Scientist: The target is a DUF4829 domain-containing protein from Flavobacterium, with this sequence: MNAIQIIQKVKITLIVLFLTASYTNTRKKDNLITLKKFDQKHIKEEEKLSTTDSIKKSFLDTLNTKESPVQIILSKLSNTEYSDHKDIQLIYKNVSTKKIKAIKFEWYCENVFEKPASGRNFFIKGKSGGISNILLKPKETRSQVWEDFSTDADKIIKARVYFVMFSNGTKWELNK

The starting binder is: SMRDFLRFMEKYEEIRERYLKGEISFQEMLEKLAEAVNHGDPDDAKDFLEFLKEQGVKNLEDLEKVLVAIRRRLASQ

In silico complex, binder last:
Amino acid sequence: MNAIQIIQKVKITLIVLFLTASYTNTRKKDNLITLKKFDQKHIKEEEKLSTTDSIKKSFLDTLNTKESPVQIILSKLSNTEYSDHKDIQLIYKNVSTKKIKAIKFEWYCENVFEKPASGRNFFIKGKSGGISNILLKPKETRSQVWEDFSTDADKIIKARVYFVMFSNGTKWELNK
Amino acid sequence: SMRDFLRFMEKYEEIRERYLKGEISFQEMLEKLAEAVNHGDPDDAKDFLEFLKEQGVKNLEDLEKVLVAIRRRLASQ
């Protein structure tokens, strides 16, 4: 571990300690009551953060994907090199007659406990996404890998295309 | 991941200081924070702003409670 990595680890540790110290910097009775109220409110706020059921339902609704100019042929999880983290491979085809210059994908995954898996976004569980900016000719099939998108994904529930930009400047969007 | 959240929190502290100094508005603060969550998909920022709206975030106190709740959820994994 070089000096830059050590400095970065110390910096991250100090930020975490600072957040904790903000709530332990006082020893007054008033602060103890405030901390108890804060914990009770945070339990409520944590419950409000759970929007995963509606996100999963959206992915299982097949009506949203049937007219996409890009069809996903295969979706596959694999391990990131030198890690237990997960990569996702999509094989997909331009089933339209137009050249495509950009594609946006999204996917919903669960872990081994059948709970929403981690993704790139720390604030949303289950859903992750990726983009392609490489020209895809009519009827062309392509494979692409998005590395290290999850620490614990075990199963792809569904992967879908939600945005396509054609080379002529027109677009297709999933009707969500 | 907790790693991504901690990186975000570094940016949060910087942007929060600018808000407290009056250099930016609360809405400008939220927009700068949304840029900090982007991982190469421009919709990450949009998703973050929609998430904060769903949580009812209207001020700094609301925002910090949500961030603590996220930290606790990540730590429980």

Every structure and outcome here is a computed prediction, and none comes from measurement.

Binder Val68, in helix 4, rests against target Phe38 and His42. Can I order Val68Phe without worrying about losing binding?

Colleague: Yes, binding is predicted to hold steady. The ring meets target Phe18 instead, apparently trading one contact patch for another. The starting design remains the running best.

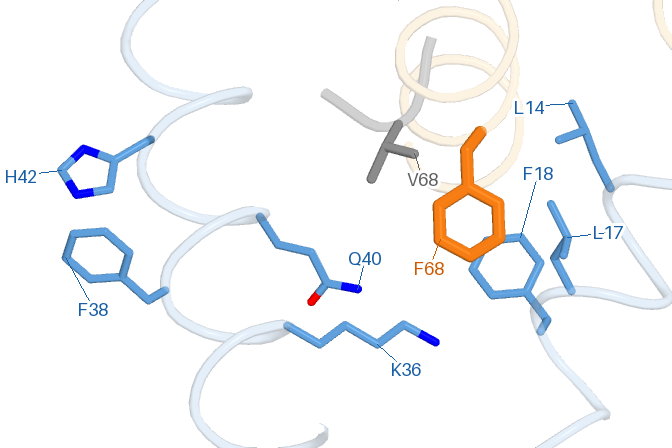
Val68Phe near target Phe18, Phe38 and His42, with the old side chain gray, the new one orange and target residues blue. Dashes in these pictures mark polar contacts in a single prediction; the description keeps to bonds found in a majority of the models.

Scientist: Binder Asp44 hydrogen-bonds to target Asn121, Val68 touches target Phe38 and His42, and Ala69 touches target Leu49. What's the effect of Asp44Leu, Val68Gln and Ala69Met?

Colleague: Negative, by prediction, so they are dropped. No reliable binding arrangement emerges. Leucine cannot keep that hydrogen bond, but any of the three edits could be responsible.

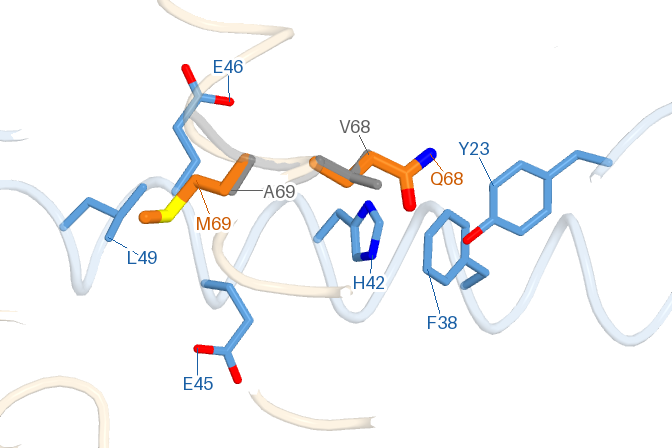
Ala69Met and Val68Gln laid onto the earlier pose, near target Phe38, His42 and Leu49.

Scientist: Binder Met9, in helix 1, lies against target Leu19. Is Met9Arg worse at binding than the running best?

Colleague: Yes, it is predicted to be worse. Arginine finds no stable partner, and the binder shifts, losing contacts with target Leu49 and His42. A charge probably suits this hydrophobic spot poorly, so methionine stays.

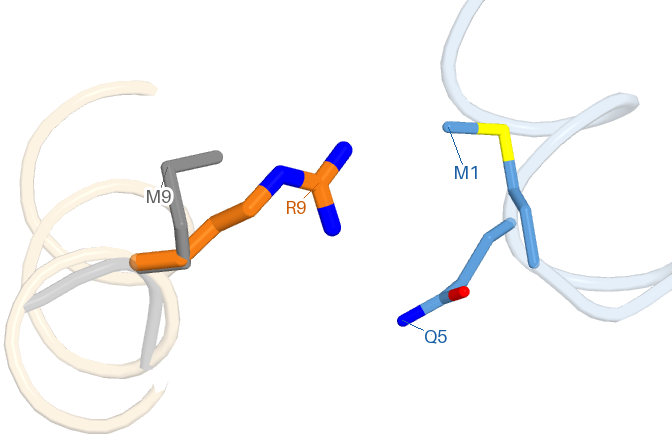
Met9Arg near target Met1 and Gln5, with the old binder laid onto the new pose.

Scientist: Asp41, in a binder loop, touches target Ile131. How does Asp41Asn change affinity?

Colleague: It is expected to raise it greatly. Asparagine keeps that contact and hydrogen-bonds to target Tyr162. Elsewhere, binder Ser1 gains a backbone hydrogen bond with target Gly119, and binder Asp4 a salt bridge with target Arg120. In this setting, a neutral amide may sit more easily beside isoleucine than a charged group does. This becomes the running best.

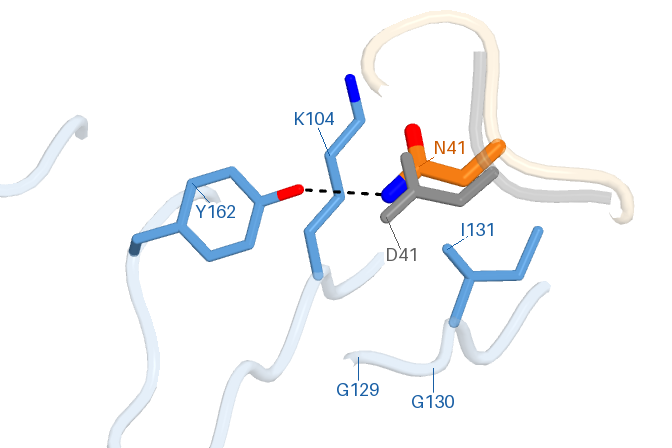
Asp41Asn with target Lys104, Ile131 and Tyr162.

Scientist: Binder Asn41 now holds target Ile131 and Tyr162, binder Phe48 touches target Phe122 and Phe123, and binder Val68 has no lasting contact. Can I safely order Asn41Gln, Phe48Leu and Val68Ile?

Colleague: No, predicted binding drops, so we keep the running best. The pose moves, with glutamine reaching target Ser128 and the Gly129 backbone instead. Leucine keeps only target Phe123, and isoleucine finds no regular partner. The longer amide or the missing ring may be the cost.

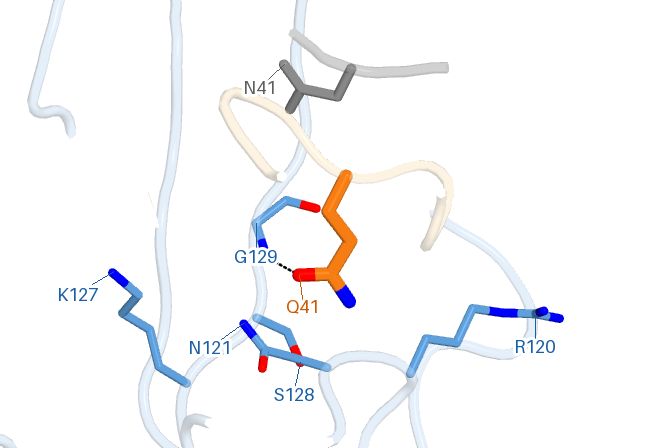
Asn41Gln near target Ser128 and Gly129, with the old binder laid onto the new pose.

Scientist: Binder Arg71 leans on target Leu19 and hydrogen-bonds to its backbone. What's the effect of Arg71Lys?

Colleague: Neutral, as modelled. Lysine loses both interactions, which suggests they contribute little. Arginine stays in the running best.

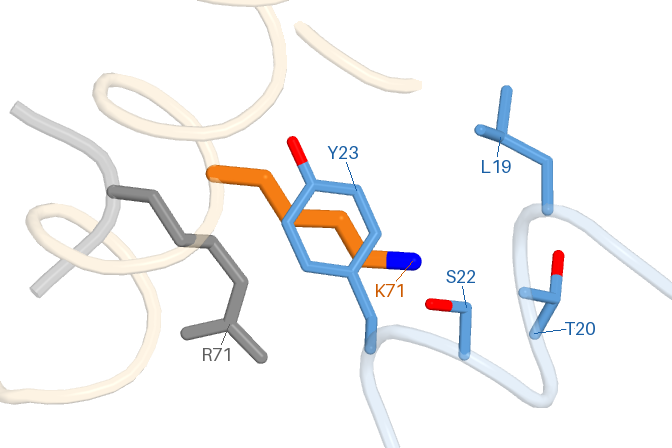
Arg71Lys with target Leu19, Thr20, Ser22 and Tyr23.

Scientist: Binder His39 hydrogen-bonds to target Arg120, Ile70 sits among target Leu49, Phe122 and Phe123, and Arg71 still meets target Leu19. Is a candidate with His39Thr, Ile70Leu and Arg71Tyr worse at binding?

Colleague: No, it is predicted to be better, and all three edits carry forward. Threonine lies along target Arg120, Asn121 and Phe122, leucine keeps isoleucine's partners, and tyrosine reaches target Ile15. The binder shifts, and its Asn41 leaves target Ile131 and Tyr162. Better packing may outweigh that loss, though no single edit can take the credit.

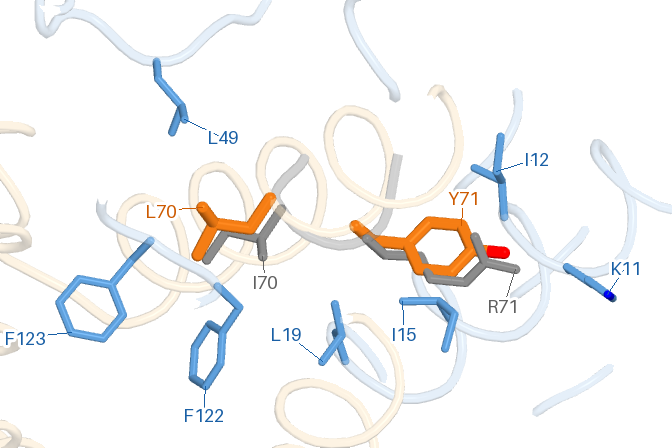
Ile70Leu and Arg71Tyr with target Ile15, Leu19, Leu49, Phe122 and Phe123.

Scientist: Binder Val37, in helix 2, nestles against target Phe122 and Phe123. How does Val37Thr change affinity?

Colleague: It lowers predicted affinity sharply, so valine stays. Threonine touches the same rings, but the binder moves and loses hydrogen bonds to target Arg120. The two side chains have similar shapes, so the likely penalty is burying a hydroxyl against a nonpolar surface.

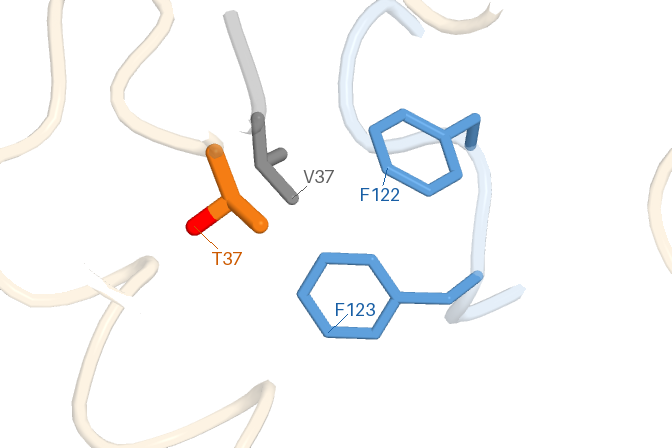
Val37Thr beside target Phe122 and Phe123.

Scientist: Binder Leu20 has no consistent target contact, Gly40 grazes target Arg120 and Gly129, and Phe51 touches target Phe123. Can I order Leu20Arg, Gly40Ser and Phe51Leu without losing binding?

Colleague: No, a large drop is predicted, and none is kept. Arginine has no steady partner, serine brushes target Gly129, and leucine still meets target Phe123. The pose changes and several bonds to target Arg120 disappear. Lost loop flexibility or aromatic packing could matter, but the contacts don't identify the cause.

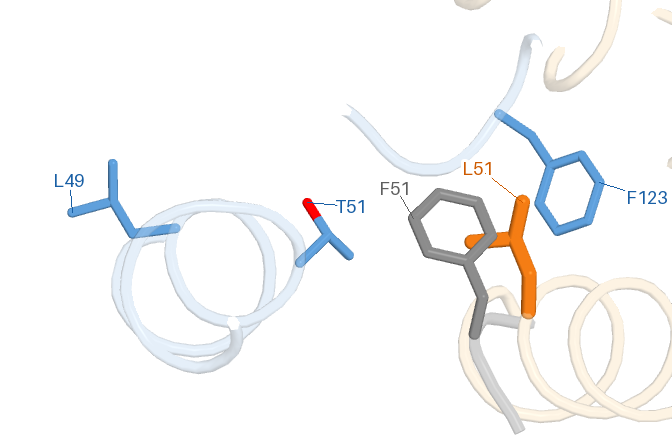
Phe51Leu with target Leu49, Thr51 and Phe123.

Scientist: Binder Asp43, in helix 3, forms a salt bridge with target Lys104 and a hydrogen bond with target Tyr162. What does Asp43Asn do to binding?

Colleague: Negative, and strongly so in the prediction. Asparagine still touches target Tyr162 but makes neither bond, and the binder shifts. The negative charge seems important opposite that lysine, so aspartate stays.

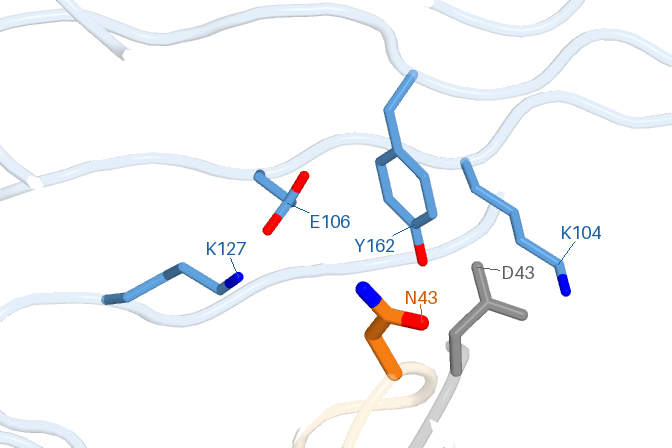
Asp43Asn with target Lys104, Glu106, Lys127 and Tyr162.

Scientist: Binder Asp44 now only skims target Phe123, Leu60 has no settled target contact, and Gln77 brushes target Lys125. Does a candidate with Asp44Asn, Leu60His and Gln77Leu bind worse than the running best?

Colleague: No, it is predicted to bind better and becomes the running best. Asparagine hydrogen-bonds to target Asn121, histidine has no fixed partner, and leucine grazes target Ser118. In the adjusted pose, binder Asn41 regains target Ile131 and binder Phe48 regains target Phe122, while some contacts with target Arg120 go. The new hydrogen bond plausibly helps, but its effect isn't isolated.

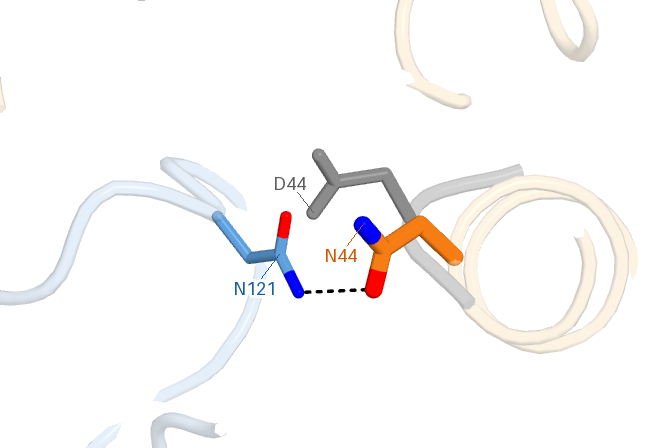
Asp44Asn beside target Asn121.

Scientist: Binder Asn44 now bonds to target Asn121, Phe48 touches target Phe122 and Phe123, and Ala69 meets target Leu49. How do Asn44Gln, Phe48Leu and Ala69Lys change affinity?

Colleague: They are expected to lower it greatly and are discarded. The pose is too uncertain to read contacts from. A longer amide, a lost ring and a charge beside target Leu49 are all possible causes.

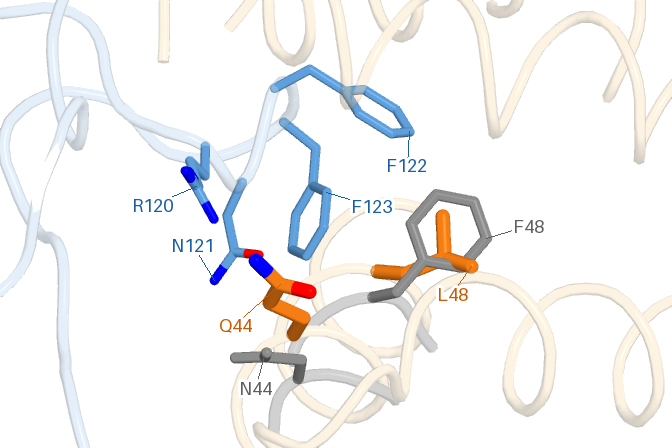
Phe48Leu and Asn44Gln laid onto the earlier pose, near target Asn121, Phe122 and Phe123.

Scientist: Binder Phe51 currently touches both Leu49 and Phe123 on the target. Can I order Phe51Tyr without worry?

Colleague: No, binding is predicted to fall, so phenylalanine stays. Tyrosine keeps only target Phe123. As the binder moves, its Gln55 and Arg73 also leave target Leu49, and its Asp47 loses a salt bridge with target Lys127. The added hydroxyl may fit this hydrophobic patch poorly.

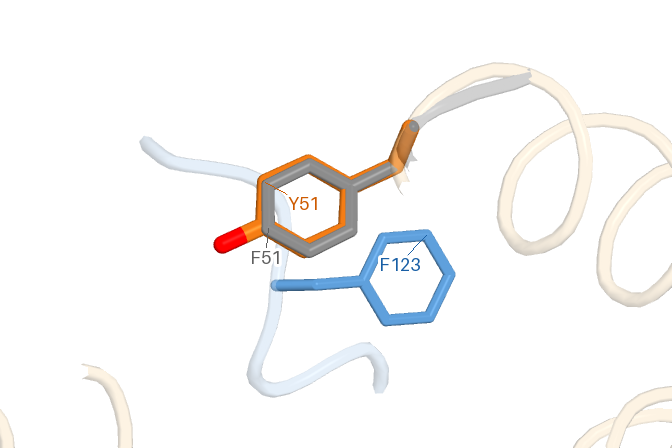
Phe51Tyr beside target Phe123, with the old binder laid onto the new pose.

Scientist: Binder Met9 touches target Ile15 and Leu19, Phe51 spans target Leu49 and Phe123, and Glu64 just reaches target Ser22 and Tyr23. What's the effect of Met9Ile, Phe51Met and Glu64Ser?

Colleague: Negative, by a wide predicted margin, so the running best stands. Isoleucine keeps both partners, the new methionine misses target Leu49, and serine makes no lasting contact. The binder shifts, and its Phe48 loses target Phe122. This again hints that the binder needs phenylalanine at 51, though the other edits may contribute.

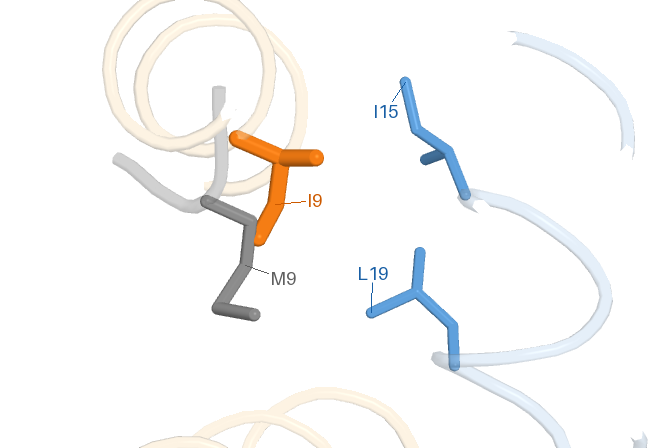
Met9Ile with target Ile15 and Leu19.

Scientist: Binder Asp4 touches target Arg120, Asn41 holds target Ile131 and Tyr162, and Asn44 bonds to target Asn121. Is a candidate with Asp4Phe, Asn41Asp and Asn44Met worse at binding?

Colleague: No, predicted binding is comparable, and the running best is unchanged. Phenylalanine lies against target Arg120, and methionine against target Asn121 and Phe123. In a shifted pose, aspartate forms a salt bridge with target Arg120 and a hydrogen bond with target Ser128. Those partners may explain why the charge is tolerated here, or the other edits may offset a loss.

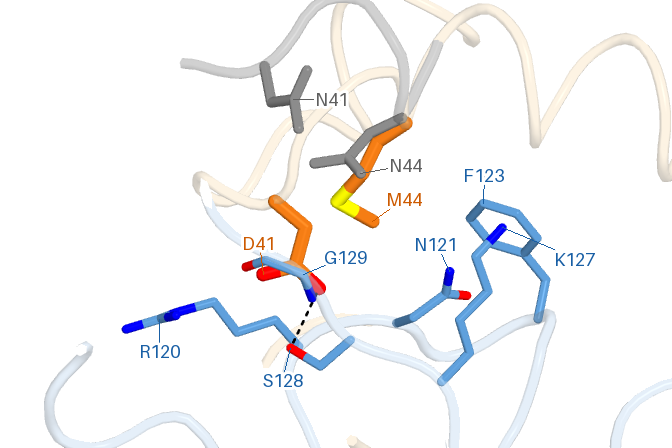
Asn41Asp and Asn44Met near target Arg120, Asn121, Phe123 and Ser128, with the old binder laid onto the new pose.

Scientist: Binder Arg72 lies along target Asp39, His42, Ile43 and Glu46. Binder Arg73 touches target Leu49 and Lys125 and hydrogen-bonds to the target's Phe123 backbone, while binder Glu64 skims target Ser22 and Tyr23. How do Glu64Gln, Arg72Lys and Arg73Lys change affinity?

Colleague: They lower predicted affinity and aren't kept. The pose moves and glutamine meets target Tyr23, but binder Lys72 has no stable partner, and binder Lys73 keeps only the similarly charged target Lys125. Charge alone apparently cannot replace arginine's reach and broad hydrogen-bonding tip, although the edits aren't separated.

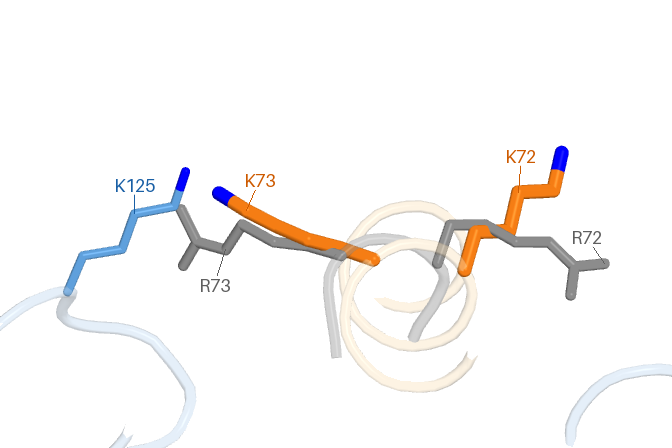
Arg73Lys and Arg72Lys with target Lys125, the old binder laid onto the new pose.

Scientist: Which design is best overall?

Colleague: The one carrying His39Thr, Asp41Asn, Asp44Asn, Leu60His, Ile70Leu, Arg71Tyr and Gln77Leu. It is predicted to bind far better than the start, with a confidently modelled interface. Its sequence is: SMRDFLRFMEKYEEIRERYLKGEISFQEMLEKLAEAVNTGNPDNAKDFLEFLKEQGVKNHEDLEKVLVALYRRLASL

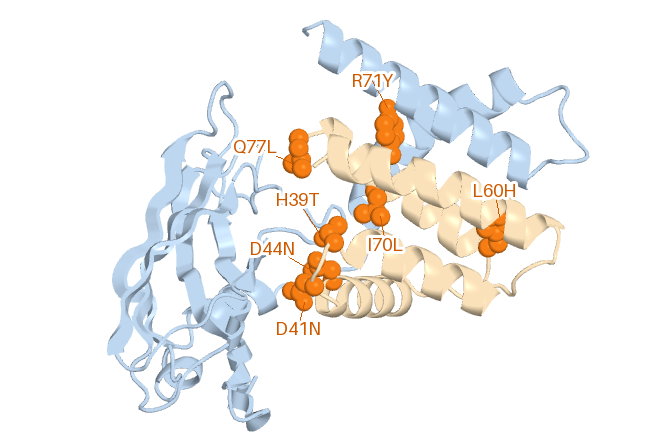
The final complex, with the target pale blue, the binder pale orange and side chains that differ from the start as orange spheres.

Scientist: So what does this target want from a binder?

Colleague: The predictions favor hydrophobic cover for target Phe122, Phe123 and Leu49, supplied by binder Phe5, Phe8, Val37, Phe48, Phe51, Ala69 and Leu70. Binder Met9 and Tyr71 add packing against the target helix bearing Ile15, Val16 and Leu19.

Around that core, they favor an acid at binder position 43, facing target Lys104. Asparagine suits binder position 41, beside target Ile131 and Tyr162, and less certainly position 44, beside target Asn121, though a combination with aspartate and methionine there does about as well. Arginines at binder positions 72 and 73 look worth keeping, while positions 68 and 71 tolerate some change.

They argue against a charge like arginine's at binder position 9, a hydroxyl at 37 or 51, and neutralizing 43. Every candidate that replaces binder Phe48 or Phe51 also fares worse, though mostly alongside other edits, so the predictions favor leaving both rings in place.